# Nanobody design against an ArsR/SmtB family transcription factor

The target was an ArsR/SmtB family transcription factor from Fibrella forsythiae, or possibly one domain of it. Its site combined strands, helices and connecting loops, offering acidic side chains, exposed backbone and small nonpolar patches. All structures and binding outcomes here were predicted from modeled complexes, not measured.

Target sequence: MPYQPTSTFEQAAYLLKGIAHPLRMQILKLLEQTPGLSVTDLMDRLQAEQSLVSHHLTRMRRKGLVVAEREGKNAYYSLSDQRFVTIIDLILDSRQLKALLGKAARGLAT

Starting nanobody: QVQLVESGGGLVQVGGSLRLSCVVSGSIDSGYSMGWYRQAPGKRREMVADITANGGTRYAGSVKGRFTISRDNAKKTSYLQMNNVKPEDTGVYYCRLIFGRIYWGQGTQVTVSS

The two are predicted to dock like this:
């Protein structure tokens, strides 16, 4: 079989880097639950400033993680594909993450 | 290749009901979302209803309480149940699919007669 080009894995890594941020993961989870959220809707849900939410939405849209649709003067954002949230959920359910959270919660003494 | 086929449009009396259907055909995974948009003569296309892969919904304020979007994942079909229709509901109704990108149907005419 021909080997898979390195550009394939570079593109996959580029996409995963687009997800790998706490606020972006939260945005993607919210968009799974409710289609078509505006920047204002996301600001309220996340308790985050407009410039920060807009910054992350722009970056995720460029990478194809979300789509934007205009309705009047507002843009509404939706997941492009459920599988981006599935990746997040697999990580959230992992034993490795649960162990890290357990350590953080106990405040290990040194 | 993904295709959207709308059906169920037609003439309906004020206060009546109509059910629109949109069937997705072609090679597609289950992670898609679906929605309905409409365009009245001389107006911009507007969102009517939207439904996520997991069943979360959103409605335009003008149709909330009167229209219901649903989906049958086994049939790859979205439905728009239109109840208590008004003259302002007249227009061409478009099925819209999101799966990586946005796909549009050809549209089906709904005409509300008084």
């Amino acid at each position: 079989m021909p080997y898979q080009p390195t550009s394939t894995f570079e593109q996959a890594a580029y996409l995963l880097k687009g997800i790998a941020h706490p606020l972006r993961m939260q945005i993607l989870k919210l968009l799974e639950q409710t289609p078509g959220l505006s920047v204002t809707d996301l600001m309220d849900r996340l308790q985050a400033e407009q410039s920060l939410v807009s910054h992350h939405l722009t970056r995720m849209r460029r990478k194809g993680l979300v789509v934007a649709e205009r309705e009047g003067k507002n843009a509404y954002y939706s997941l492009s594909d459920q599988r981006f949230v599935t990746i997040i959920d697999l990580i959230l359910d992992s034993r490795q993450l649960k162990a890290l959270l357990g350590k953080a919660a106990r405040g290990l003494a040194t | 290749q993904v295709q959207l086929v709308e059906s169920g449009g037609g003439l309906v009396q004020v206060g009546g009901s109509l059910r629109l259907s949109c069937v997705v055909s072609g090679s597609i995974d289950s992670g898609y979302s679906m929605g309905w948009y409409r365009q009245a003569p001389g107006k911009r296309r507007e969102m009517v209803a939207d439904i996520t892969a997991n069943g979360g919904t959103r409605y335009a304020g003008s149709v909330k309480g009167r229209f219901t979007i649903s989906r049958d994942n086994a049939k790859k079909t979205s439905y728009l149940q239109m109840n208590n229709v008004k003259p302002e509901d007249t227009g061409v109704y478009y099925c819209r699919l999101i799966f990586g990108r946005i796909y549009w149907g050809q549209g089906t005419q709904v005409t509300v007669s008084s």

Numbering is sequential along each chain, not an antibody scheme. Initially, the binder's CDR1 loop met target Q82 and R83, CDR2 lay mainly against target E32 to G36, and CDR3 covered target V67, E69 and S80. Each mutant carried two binder changes, made to the running best.

## 1. R58→Y and G100→Y

In CDR2, R58 hydrogen-bonded to the backbone of target P35 and G36 and formed a salt bridge with target E71. In CDR3, G100 shared a backbone hydrogen bond with target S80. The changes yielded a binder predicted to grip less firmly than the starting design, which was retained. No reliable pose emerged, and neither tyrosine could be blamed alone.

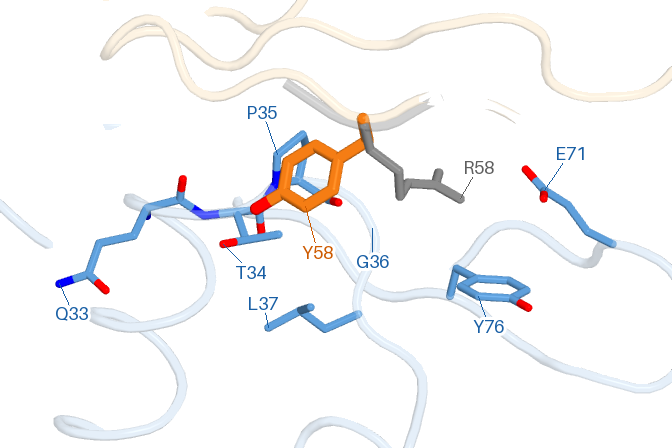
R58→Y overlaid on the earlier pose near target P35, G36 and E71, with the old side chain gray, the new one orange and target residues blue. The close-ups each come from a single predicted structure, whose polar contacts are dashed; the discussion ignores those that don't recur across predictions.

## 2. G31→P and F99→I

G31 in CDR1 bonded backbone to backbone with target Q82, while F99 in CDR3 grazed target S80, D81 and R83. With these changes in place, the modeled binder plausibly bound worse and was dropped. Its placement was uncertain. Proline lacks an amide hydrogen and restricts the backbone, so it may have disrupted the bond to target Q82.

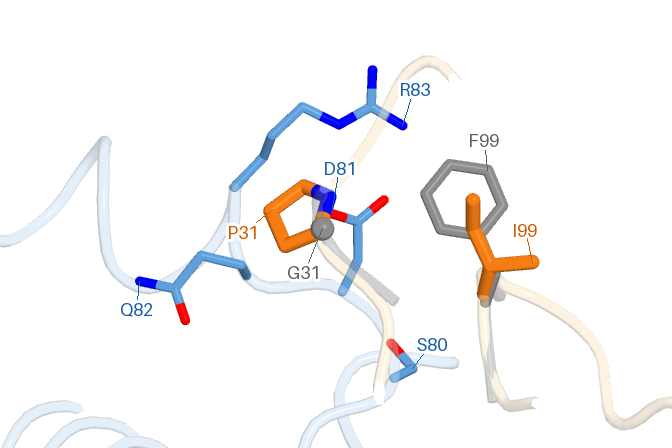
G31→P and F99→I overlaid on the earlier pose beside target S80 to R83.

## 3. I51→K and T52→I

In CDR2, I51 only brushed target P35, whereas T52 rested on it and hydrogen-bonded to the backbone of target E32. Predicted affinity declined from the running best, which stood. No dependable pose was found, but isoleucine lacks threonine's hydroxyl, which may have cost that hydrogen bond.

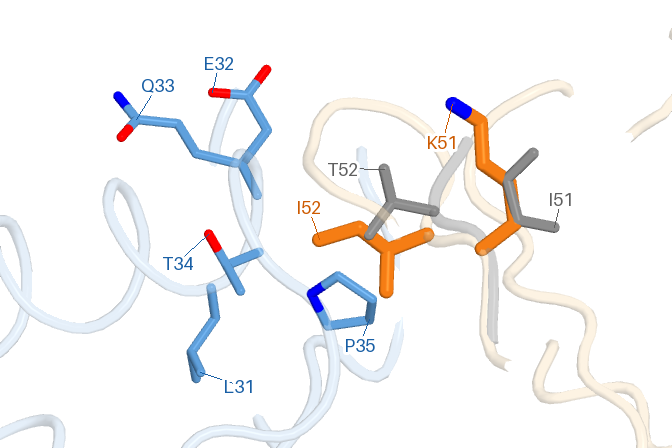
I51→K and T52→I superimposed on the earlier pose beside target L31 to P35.

## 4. S30→W and F99→L

S30 in CDR1 had no steady target contact, and F99 only skimmed target S80, D81 and R83. Per the model, the changes probably enhanced recognition, and this mutant became the running best.

W30 lay against target Q82, R83 and T86, L99 met target D81, and binder D29 gained packing against target R83. The broad indole likely covered helix surface beyond serine's reach, while leucine may have fitted the adjoining loop better than phenylalanine. Their contributions could not be separated.

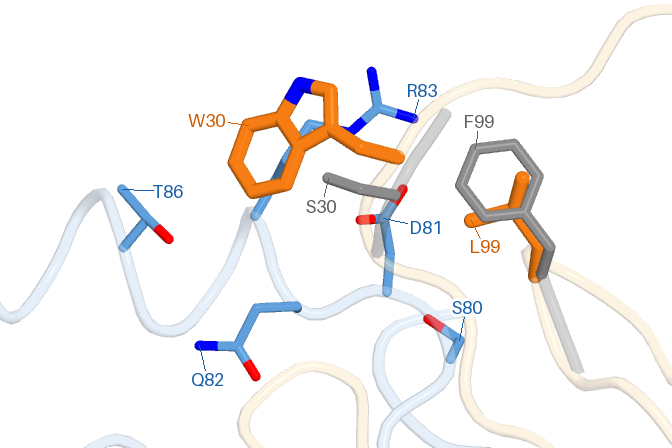
S30→W and F99→L with target S80 to R83 and T86.

## 5. I98→L and R101→W

In CDR3, I98 sat against target V67 and S80, while R101 scarcely reached target V67. The changes yielded a binder expected to grip far less firmly than the running best, and both were discarded. The complex could not be placed reliably. Leucine's different branching or tryptophan's bulk may have spoiled the fit.

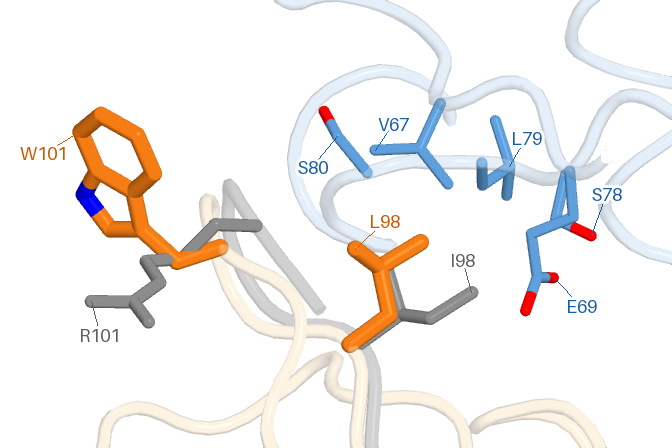
I98→L and R101→W overlaid on the earlier pose near target V67, E69 and S80.

## 6. R58→N and R101→E

R58 engaged target P35, G36 and E71, while R101 made only marginal contact with target V67. With these changes in place, the modeled binder plausibly bound better, and both were carried forward.

N58 nestled against target T34 and P35 and hydrogen-bonded to the latter's backbone, giving up the salt bridge to target E71. E101 had no steady contact. A short amide may have suited this loop, although the contacts alone did not explain the gain, and the charge reversal could have contributed.

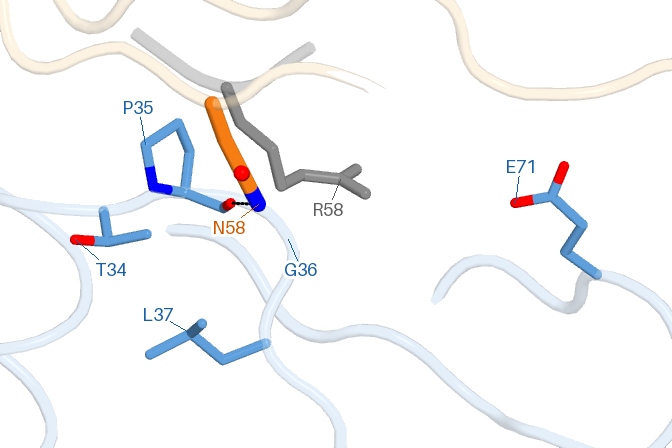
R58→N with target T34 to L37 and E71.

## 7. I51→M and R96→Q

I51 lay at the fringe of target P35, while R96 in CDR3 pressed against target E69 and formed a salt bridge with it. Computed affinity declined sharply from the running best, which was kept. No trustworthy pose resulted. Neutral glutamine cannot form a salt bridge, a plausible cause of the loss.

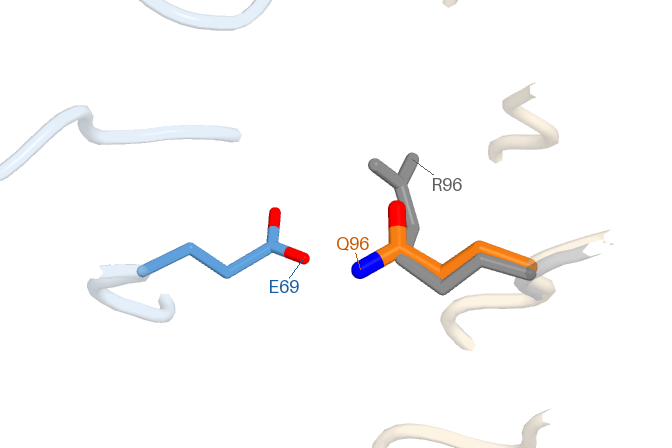
R96→Q overlaid on the earlier pose beside target E69.

## 8. A53→Y and N54→T

Both CDR2 residues touched target Q82, and N54 also hydrogen-bonded to target E32. Per the model, the changes probably enhanced recognition, giving a new running best.

Y53 and T54 kept the same partners, including the hydrogen bond, while binder D29 lost its packing against target R83. Tyrosine may have covered more of target Q82 than alanine had, but the contacts offered no clear explanation, and neither change was tested alone.

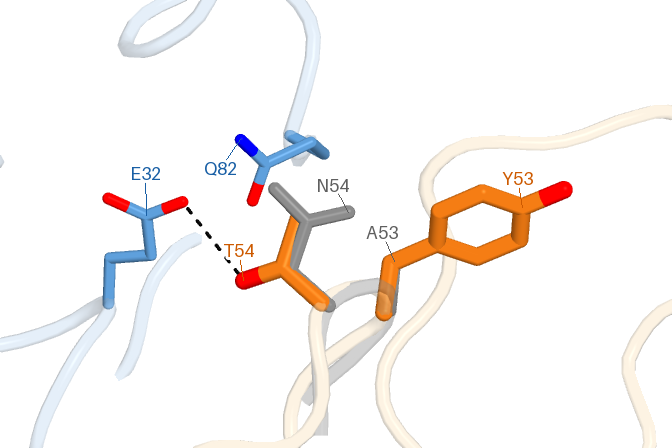
A53→Y and N54→T with target E32 and Q82.

## 9. T52→V and G100→I

T52 lay against target E32 and P35 and hydrogen-bonded to the former's backbone, while G100 paired with the backbone of target S80. The changes yielded a binder predicted to grip far less firmly than the running best, and it was set aside. Its pose was unresolved. Valine has threonine's shape without the hydroxyl, again suggesting a lost hydrogen bond, though I100 could also have strained CDR3.

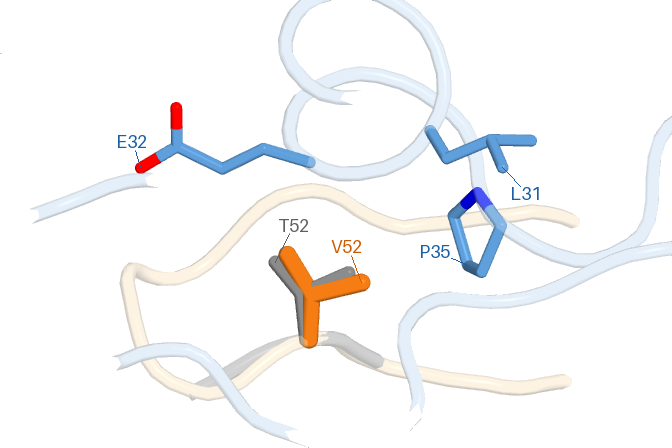
T52→V superimposed on the earlier pose near target L31, E32 and P35.

## 10. W30→I and T52→L

W30 covered target Q82 and R83, with a backbone hydrogen bond to the latter, and T52 held target E32 and P35. With these changes in place, the modeled binder plausibly bound much worse, so neither was kept. No convincing pose appeared. Losing the indole surface, the hydroxyl or both may have been responsible.

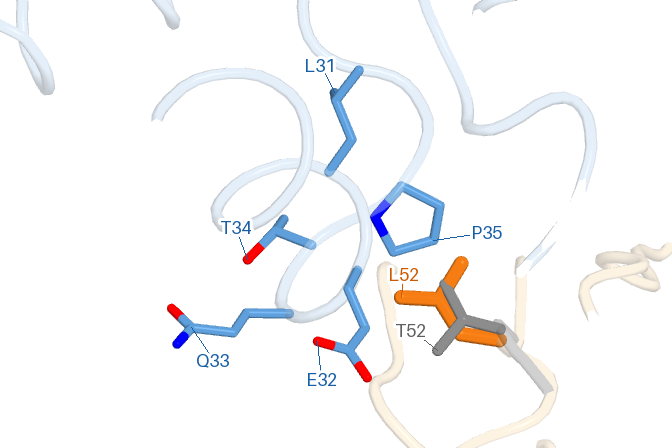
T52→L overlaid on the earlier pose beside target L31 to P35.

## 11. G31→P and Y53→R

Both residues met target Q82, G31 through its backbone and Y53 by packing. Predicted affinity fell steeply from the running best, which stood. The binding geometry was uncertain. Proline may again have disturbed the backbone pairing, though arginine's share was unknown.

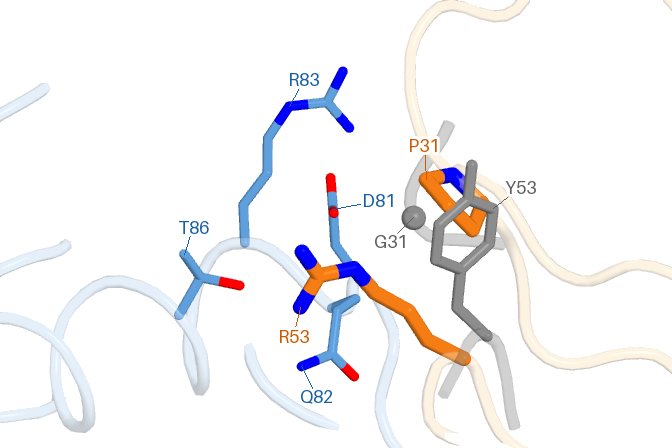
G31→P and Y53→R overlaid on the earlier pose near target D81 to R83 and T86.

## 12. T52→F and T54→N

T52 contacted target E32 and P35, while T54 hydrogen-bonded to target E32 and touched target Q82. Per the model, the changes probably impaired recognition severely, and both were dropped. No reliable complex was obtained. Earlier designs had accommodated N54, so the bulky, nonpolar F52 was the likelier cause.

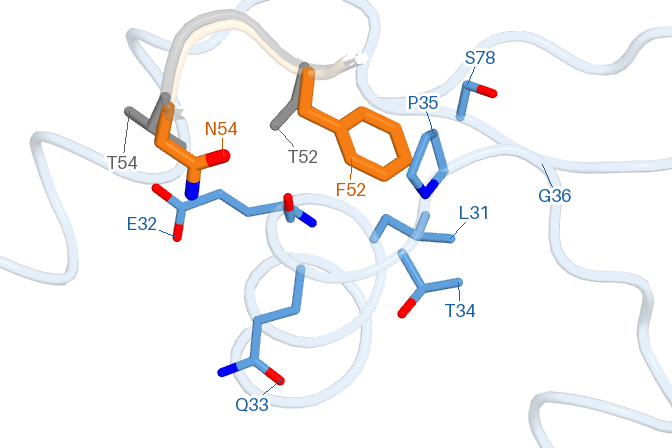
T52→F and T54→N superimposed on the earlier pose near target L31 to G36 and S78.

## 13. D29→Q and N58→D

D29 in CDR1 formed a salt bridge with target R83, and N58 met target T34 and P35. The changes yielded a binder expected to grip far less firmly than the running best, which was retained. Its pose remained doubtful. Either change could have been costly: glutamine lacks the charge for a salt bridge, and aspartate cannot donate a hydrogen bond to a backbone carbonyl.

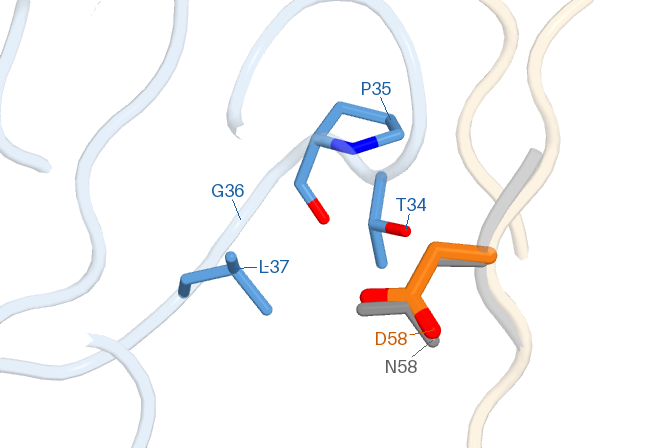
N58→D overlaid on the earlier pose beside target T34 to L37.

## 14. G31→S and I98→L

G31 paired with the backbone of target Q82, and I98 rested on target V67 and S80. With these changes in place, the modeled binder plausibly bound far worse and was discarded. New contacts could not be assigned with confidence. Both positions had featured in earlier losses, suggesting that one or both tolerated little alteration in shape.

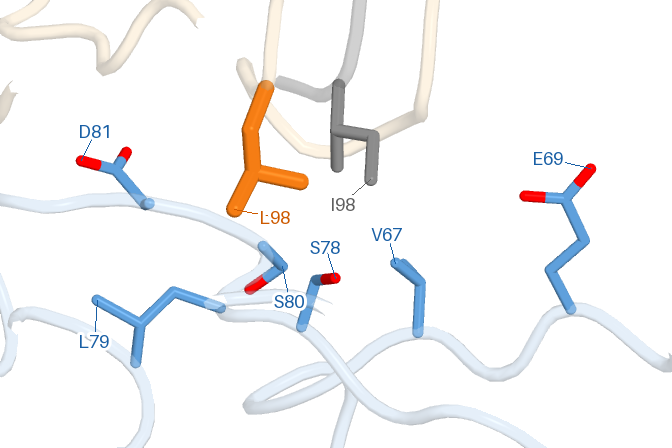
I98→L with target V67, E69 and S78 to D81.

## 15. G31→D and L99→I

G31 bonded to target Q82, and L99 leaned on target D81. Computed affinity dropped far below that of the running best, which stood. No dependable pose emerged. Position 31 may have needed glycine's small size or flexibility, but I99 had also appeared only in poorer mutants.

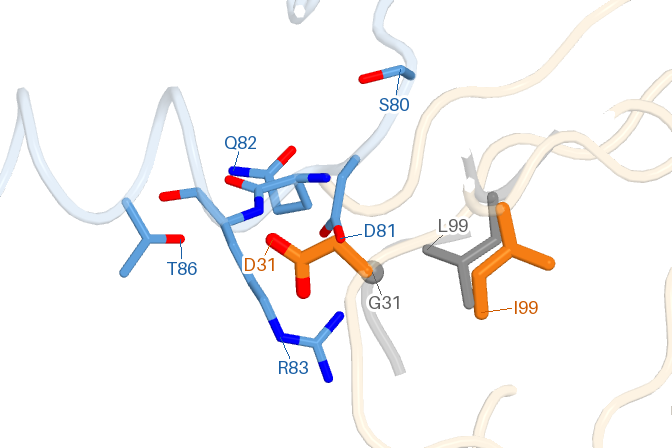
G31→D and L99→I overlaid on the earlier pose near target S80 to R83 and T86.

## 16. T57→Y and R96→K

T57 in CDR2 lightly brushed target Q33 to P35, while R96 both packed and paired its charge with target E69. Per the model, the changes probably impaired recognition greatly, and neither was kept.

Y57 made no steady contact, and K96 kept the salt bridge without the packing. Binder Y53 gained contacts with target E32 and L79, but binder W30 lost its packing against target Q82. Framework residues Y37 and M47 lost their hydrogen bonds to target E69 and E71, respectively. Charge alone may have been insufficient, with arginine's flat guanidinium helping to seat the interface, although Y57 could not be excluded as a cause.

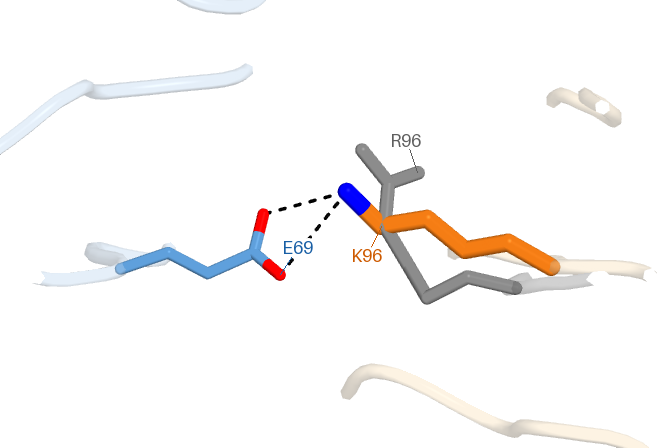
R96→K with target E69.

## 17. Y53→V and I98→R

Y53 lay against target Q82, and I98 against target V67 and S80. The changes yielded a binder predicted to grip far less firmly than the running best, and it was dropped. It could not be positioned reliably. A long, charged arginine probably suited the nonpolar target V67 poorly, and V53 may have offered less packing surface.

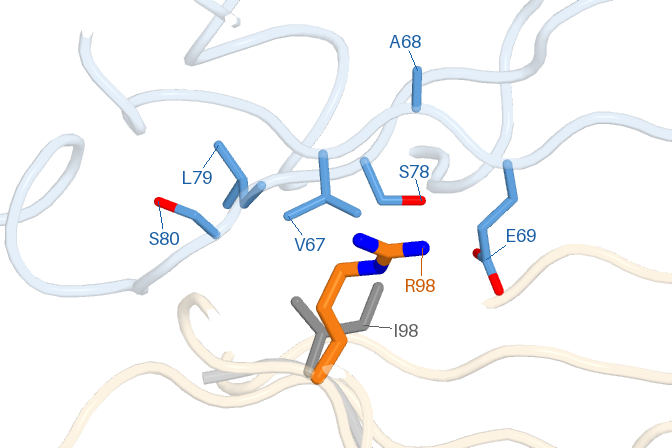
I98→R superimposed on the earlier pose near target V67 to E69 and S78 to S80.

## The overall best

Mutant 8 was the overall best, carrying S30→W, A53→Y, N54→T, R58→N, F99→L and R101→E. It was predicted to bind far better than the starting design, with a confidently modeled interface.

Final sequence: QVQLVESGGGLVQVGGSLRLSCVVSGSIDWGYSMGWYRQAPGKRREMVADITYTGGTNYAGSVKGRFTISRDNAKKTSYLQMNNVKPEDTGVYYCRLILGEIYWGQGTQVTVSS

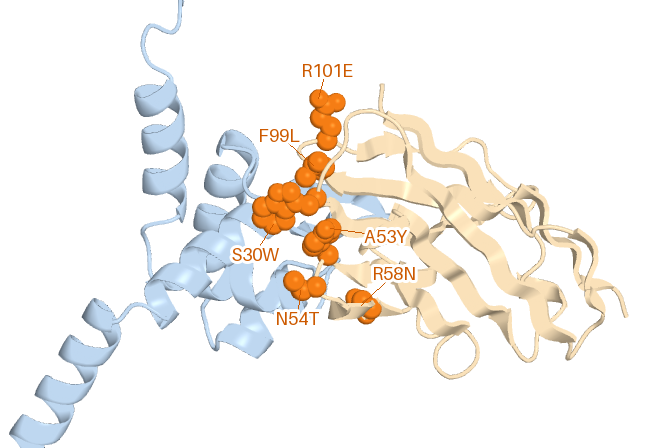
The whole final complex, with the target pale blue, the binder pale orange and side chains that differ from the start as orange spheres.

## What the predictions favored

Along target D81 to R83, the predictions favored a binder with acidic D29 for the salt bridge, aromatic W30 and Y53 plus aliphatic L99 for packing, and G31 for backbone pairing. Around target E32 to P35, they favored short hydrogen-bond donors: binder T52, T54 and N58. Target E69 was best served by binder R96, supported by framework Y37. Nonpolar binder I98 and I102 covered target V67, while binder G100 paired with the backbone of target S80.

The predictions disfavored mutants that replaced either glycine, made position 52 nonpolar, exchanged R96 even for lysine, or exchanged I98 even for leucine. Tyrosine or aspartate at binder position 58 and isoleucine at 99 also appeared only in losses. Because the changes came in pairs, each preference remained an inference, best supported at binder positions 31 and 52, where several different replacements all accompanied weaker predicted binding.